The target is a bacterial phospholipase D.

Target sequence: MTGFALLLVSFAGPVLSADFHPGKTTLLINREYGATLLAGLREARSSIIVSCYLFKISKFPGNMPHRIADELIRARQRGVAVTVIFEQSRDESDFLNRENRASASLLTPSGIKVRFDSLRKTSHAKVVVIDDRLVFLGSHNLTHSALSRNNEISVRIDSPEMARQIKTYLGTL

Starting nanobody, numbered sequentially along the chain: QLQLVESGGGLVQAGGSMRLSCAASRNVIYDDVGWHRQAPGKQRELVAKIFDDGTYYADSVKGRFTISRDNTKNTVYLQMNSLKVEDTAVYYCAAWDHIVLETYWGQGTQVTVSS

Computed backbone of the complex, before any changes:
Amino acid sequence: MTGFALLLVSFAGPVLSADFHPGKTTLLINREYGATLLAGLREARSSIIVSCYLFKISKFPGNMPHRIADELIRARQRGVAVTVIFEQSRDESDFLNRENRASASLLTPSGIKVRFDSLRKTSHAKVVVIDDRLVFLGSHNLTHSALSRNNEISVRIDSPEMARQIKTYLGTL
Amino acid sequence: QLQLVESGGGLVQAGGSMRLSCAASRNVIYDDVGWHRQAPGKQRELVAKIFDDGTYYADSVKGRFTISRDNTKNTVYLQMNSLKVEDTAVYYCAAWDHIVLETYWGQGTQVTVSS
């Protein structure tokens, strides 16, 4: 008699490690992300939260991060609450710090709230939450190369439930 | 946790004035603080907002309403002049806490404008 005791922790449907959230999704490949994000920022009415690893703003014509920064500034002028959370490195001379701090200095004069996340863990999050509902999430850094030339994949999600969970996480950084 | 308490609402005749107050439980000098209103059967709408570098007003209230704050009292005011019957609503104070990324709401105060 071969006895195998399987201990099941159960009701019908075991405890899931993550929730499913209803929502509409749109795949955003390569240059589709930048165009779609710009439209979302332009239409924002209450809040924008940006969590980025690298946000590199440049002044040359057609620089996509600069166009994103302009839409953030215009949203702020409309009374939208705008917060940008940047990654930072423990090494003060790191290229990441120099670029993100330069971009932060271009945003703060308009009243955009800027925060640098904890030094205890690296965050590679690349997410935008608009109006507590619309979520952009994926591989795209806010750099001209990522928005114009690189092979990148992201998703846009229309889900208030997903937006809330992401906001809660971002509030811990 | 940020708490907001509205006061100053009540009944007023058309053409009259009223000042609403929103007392905050902490310093809100760097927060976005605003007033929303909800009339019966309508959606809540933003009326006015004050932030560290400016103000915003809905078109329906521009020139009639003024938002201001007194940082020594952690209080935001809405001065409402030339009131119209269509200004009748429950007025809510709201503040955006940029650290926890949440909006906090007061309980609301009724404003009734009679003709």

All structures and binding effects described here are computed predictions, not measurements.

## Step 1

What does H98→D/I99→S in the binder's CDR3 do?

Predicted affinity is lower, so the starting design remains the running best. Originally, H98 rests against target K113, and I99 makes a backbone hydrogen bond to target R115. The variant cannot be placed reliably, so its contacts offer no explanation.

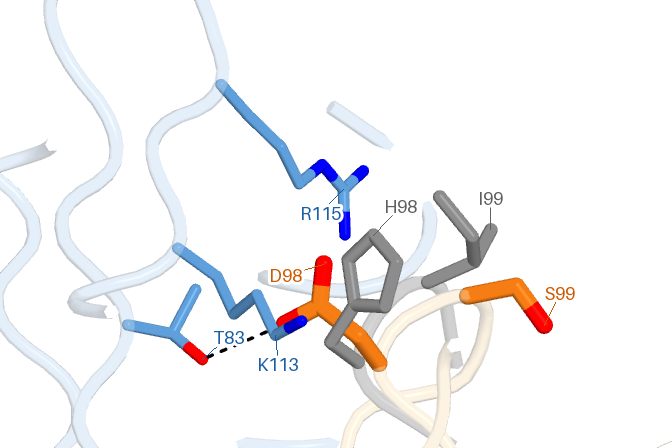
H98→D/I99→S near target T83, K113 and R115, with old side chains gray, new ones orange and target residues blue. In every panel, a dashed line is a polar contact in that particular model; a bond that most other predictions lack is treated as absent in the text.

## Step 2

How does T103→R, further along CDR3, fare?

It gives a far better predicted binder and becomes the running best. T103 has no lasting contact, whereas arginine hydrogen-bonds to target loop residue S46, including its backbone. The longer, donor-rich side chain probably reaches what threonine cannot. Binder H98 also gains packing against target A81 and a hydrogen bond to T83, while binder Y30 loses its backbone hydrogen bond to target K113.

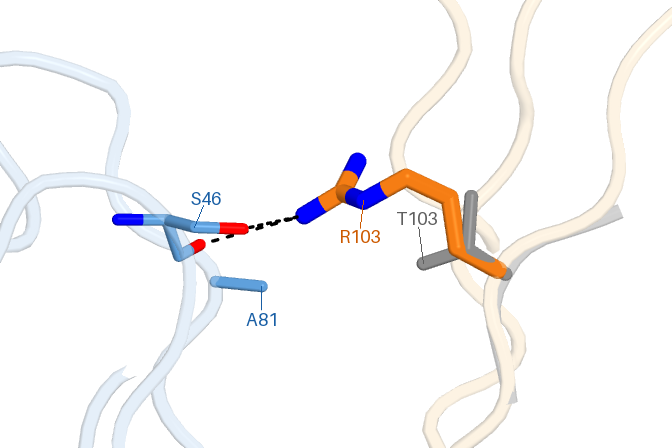
T103→R with target S46 and A81.

## Step 3

What follows from F51→D/D53→H in CDR2?

Predicted affinity is about the same, and the pair is not kept. Position 51 trades packing against target R76 for salt bridges with R76 and K113. Where D53 only grazes the target, histidine hydrogen-bonds to the P109 backbone and lies against S110 and G111. Binder H98 loses a backbone hydrogen bond to target R115, so gains and losses may cancel.

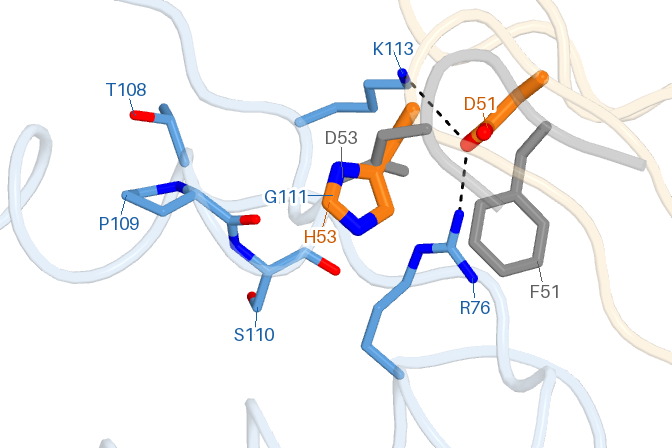
F51→D/D53→H beside target R76, T108 to G111, and K113.

## Step 4

How does the complex respond to I99→D/R103→E in CDR3?

The pair is predicted to destabilize it and is dropped. D99 keeps the backbone hydrogen bond to target R115, though binder H98 loses its own. E103 gives up arginine's hold on target S46, plausibly because glutamate cannot donate hydrogen bonds.

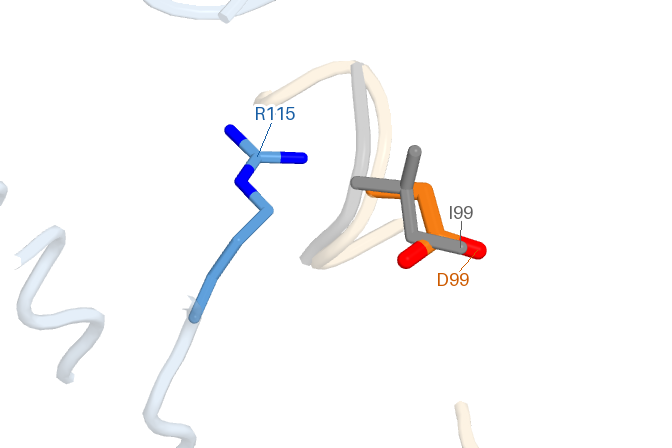
I99→D next to target R115.

## Step 5

What happens with D53→E/W96→M, spanning CDR2 and CDR3?

The variant is a poorer predicted binder, and the running best stands. E53 sits more closely against target G111, but methionine retains only A81 from tryptophan's patch of target S47, I49 and A81. Binder H98's backbone bond to target R115 and binder E102's salt bridge with target K167 also vanish. A flexible chain may cover these strands less well than a broad ring.

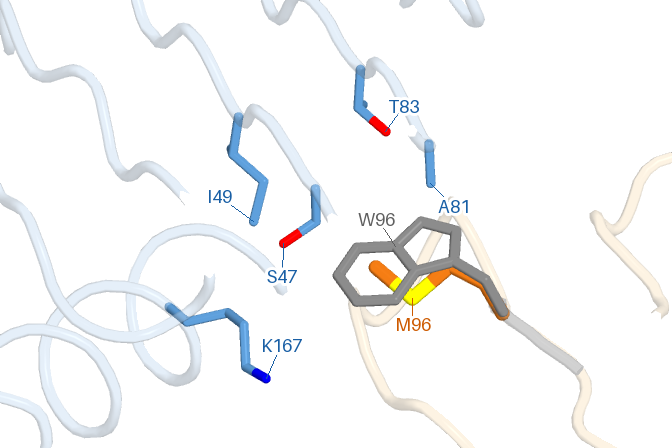
W96→M among target S47, I49, A81, T83 and K167.

## Step 6

Where does D52→Y/L101→I, in CDR2 and CDR3, leave predicted affinity?

It is far lower, and neither substitution is kept. In the running best, D52 forms a salt bridge with target K113, while L101 nestles between target strand residues I49 and T83 and helix residues K167, L170 and G171. No dependable binding geometry emerges for the variant. The lost charge, isoleucine's different branching, or both could be responsible.

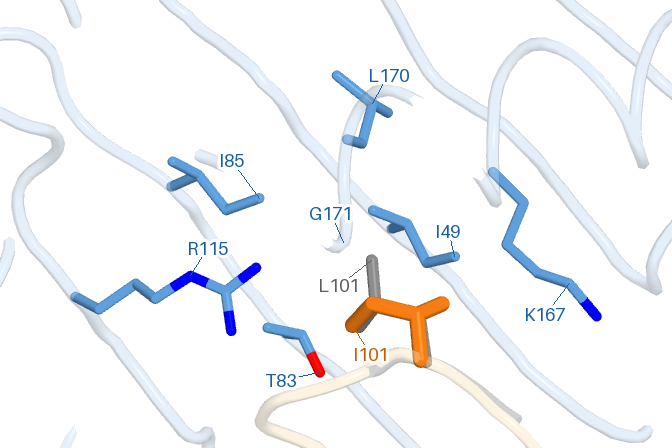
L101→I laid onto the earlier design's pose, near target I49, T83, K167, L170 and G171.

## Step 7

What is the effect of F51→E/Y56→Q in CDR2?

It is expected to reduce affinity greatly and is set aside. Beforehand, F51 leans on target R76 and Y56 on target R78 and G79, around a helix end. Afterward, the binder's placement is uncertain. Since an acid at 51 is tolerated in step 3, losing the Y56 ring is the likelier cause, though this pair cannot establish that.

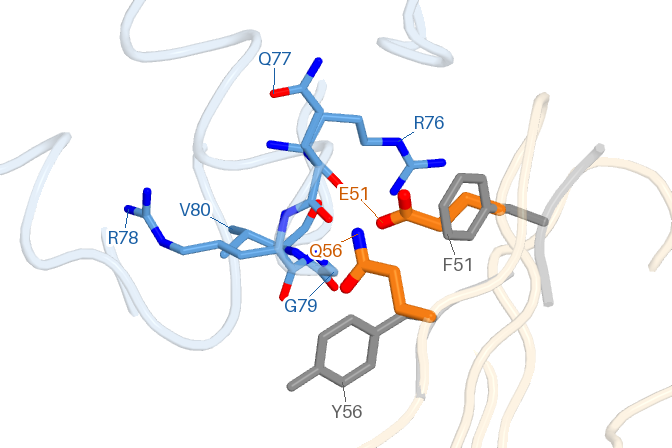
F51→E/Y56→Q superimposed on the earlier design's pose, with target R76 to V80.

## Step 8

How does E102→N/R103→Y in CDR3 compare with the running best?

Its predicted affinity is lower, so E102 and R103 stay. The salt bridge to target K167 becomes a hydrogen bond, while Y103 packs against target S46 and bonds only to its backbone. Binder Y30 regains its bond to target K113, and binder L46 meets target G79. These gains apparently fail to offset the lost charge pairing and binder H98's lost contacts with target A81, T83 and R115.

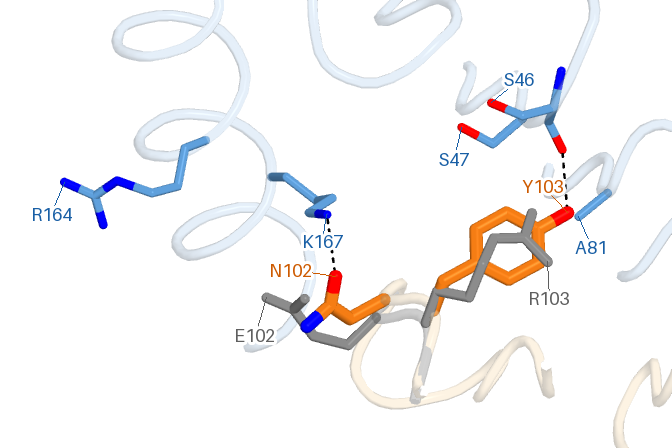
E102→N/R103→Y with target S46, S47, A81, R164 and K167.

## Step 9

What comes of K49→N/L101→D, in CDR2 and CDR3?

The result is a far poorer predicted binder and is discarded. The pair removes K49, which hydrogen-bonds to the target's G79 backbone, and puts a charge where leucine meets target I49 and L170. Burying a carboxylate there is probably costly, but there is no trustworthy model of the new contacts.

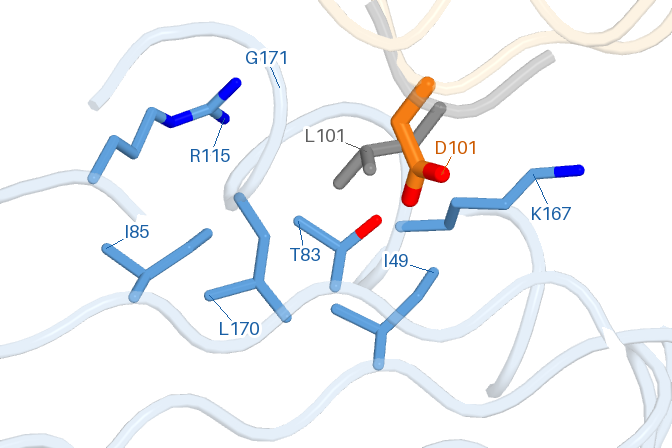
L101→D placed on the earlier design's pose, near target I49, T83, K167, L170 and G171.

## Step 10

What about K49→S/L101→Y at the same positions?

This pair is predicted to destabilize the complex severely, leaving the running best unchanged. The same G79 bond and leucine packing are at stake, and the variant finds no convincing fit on the target. Tyrosine may be too bulky for leucine's niche, although its effect cannot be separated from serine's.

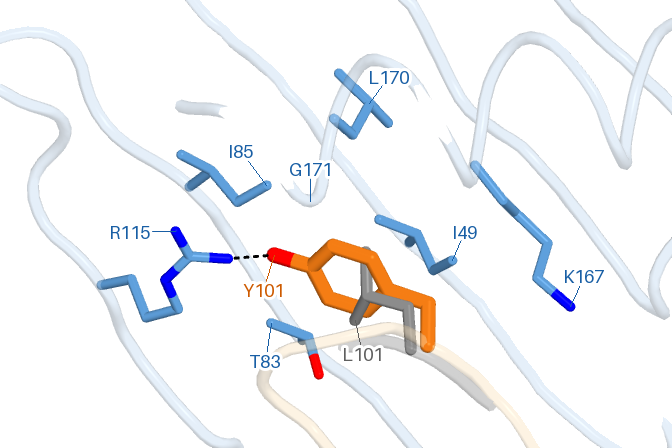
L101→Y amid target I49, T83, K167, L170 and G171.

## Step 11

How does D53→L/W96→Y, across CDR2 and CDR3, turn out?

It is expected to enhance affinity and joins R103 in the running best. Leucine settles against target P109 and G111, which aspartate only brushes. Tyrosine keeps target S47 and A81 but not I49, and binder L101 loses touch with target G171. Nonpolar packing at 53 with a ring preserved at 96 may explain the gain, but neither substitution is tested alone.

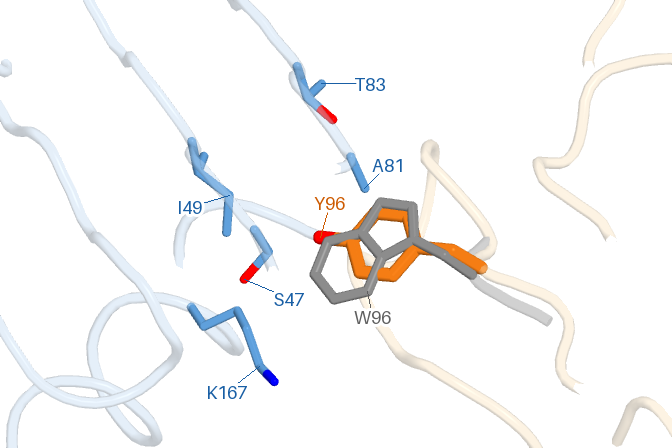
W96→Y beside target S47, I49, A81, T83 and K167.

## Step 12

What does Y30→D in CDR1 bring?

Predicted affinity is essentially unchanged, so Y30 stays. A glancing contact with target K113 becomes a salt bridge. That lysine already pairs with binder D52, so another acid may add little beyond the cost of shedding its water.

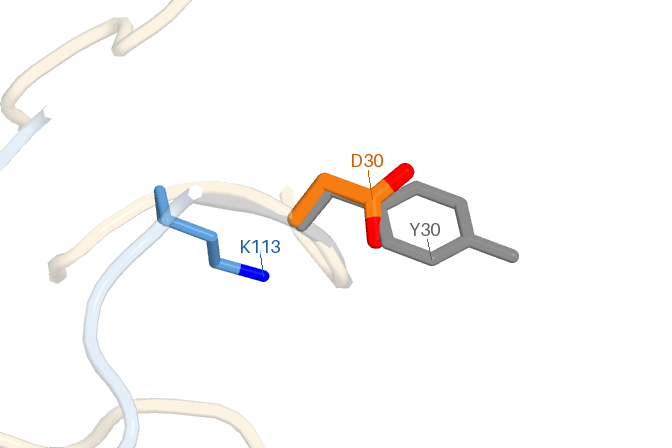
Y30→D with target K113.

## Step 13

What results from K49→Y/F51→W in CDR2?

The pair is predicted to stabilize the complex and is carried forward. K49 hydrogen-bonds to the target's G79 backbone but sits near the positive charge of target R76, whereas tyrosine makes no persistent contact. W51 packs against R76 as phenylalanine does, without the contact to target G111. Relief of charge repulsion, a broader ring against arginine, or both may account for the gain.

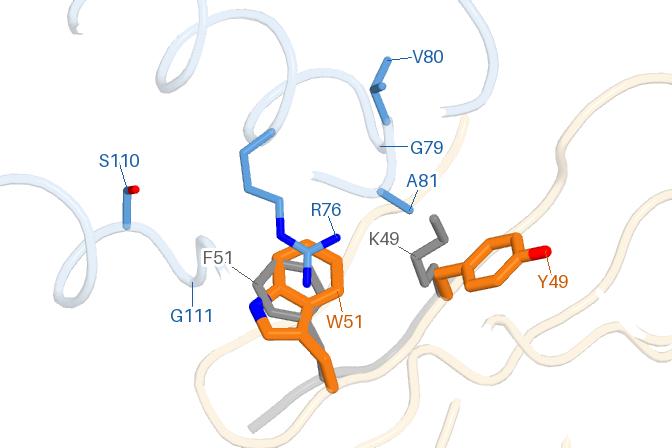
K49→Y/F51→W near target R76, G79, A81 and G111.

## Step 14

How does Y56→D/Y96→G, in CDR2 and CDR3, affect the design?

Predicted affinity is much lower, and both tyrosines stay. Y56 covers target R78 and G79, and Y96 covers target S47 and A81. Without them, no reliable arrangement is found, suggesting that ring packing matters at one or both sites.

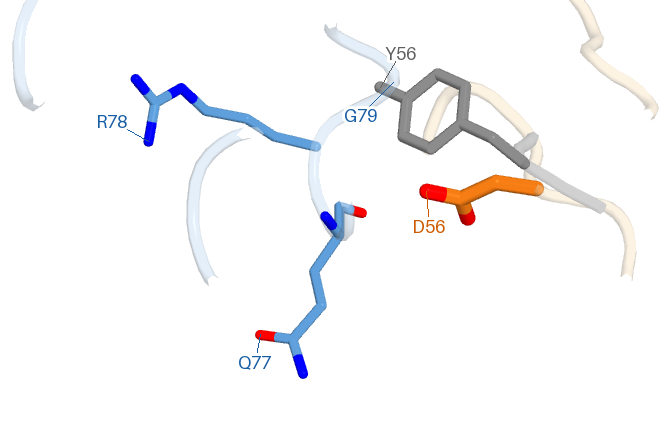
Y56→D overlaid on the earlier design's pose, with target Q77, R78 and G79.

## Step 15

What does Y96→N in CDR3 do on its own?

It is expected to reduce affinity sharply and is not adopted. The variant's position on the target is unresolved, but here the loss traces to a single substitution. Small, polar asparagine probably cannot replace the ring lying across target S47 and A81.

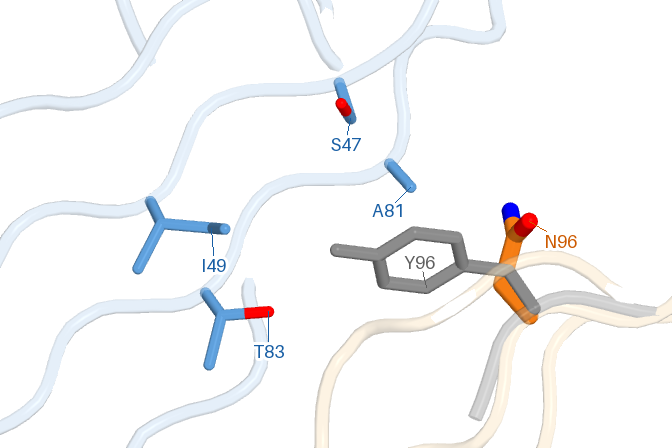
Y96→N set on the earlier design's pose, near target S47, I49, A81 and T83.

## The overall best

The design from step 13 carries K49→Y/F51→W/D53→L/W96→Y/T103→R. It is a far better predicted binder than the start, with a confidently modelled interface.

Final sequence: QLQLVESGGGLVQAGGSMRLSCAASRNVIYDDVGWHRQAPGKQRELVAYIWDLGTYYADSVKGRFTISRDNTKNTVYLQMNSLKVEDTAVYYCAAYDHIVLERYWGQGTQVTVSS

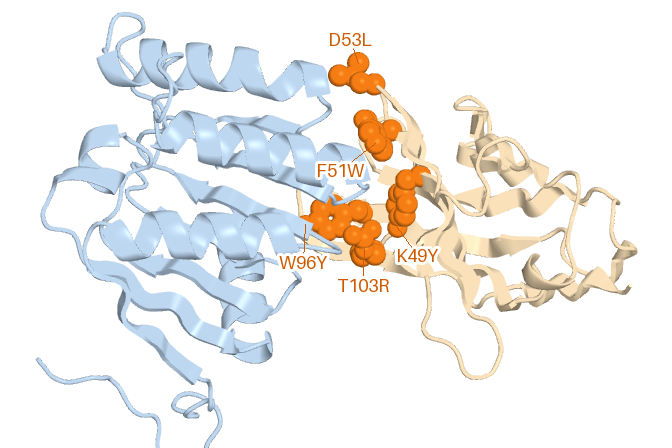
The whole final complex, with the target pale blue, the binder pale orange and side chains that differ from the start as orange spheres.

## What this target wants

In CDR3, the predictions most clearly favor arginine at 103, bonding to target S46, and an aromatic ring at 96, covering target S47 and A81. Paired substitutions also support keeping L101 against target I49 and L170, E102 opposite target K167, and H98 and I99 along the target strand bearing R115.

In CDR2, they favor W51 against target R76 with an uncharged residue at 49, D52 opposite target K113, nonpolar L53 by target G111, and Y56 over target R78 and G79. In CDR1, D32 pairs with target R76 but is never varied.

The predictions argue against small or flexible side chains at 96 and, less directly, against replacing L101 or Y56. Extra salt bridges from positions 30 and 51 bring no evident predicted gain.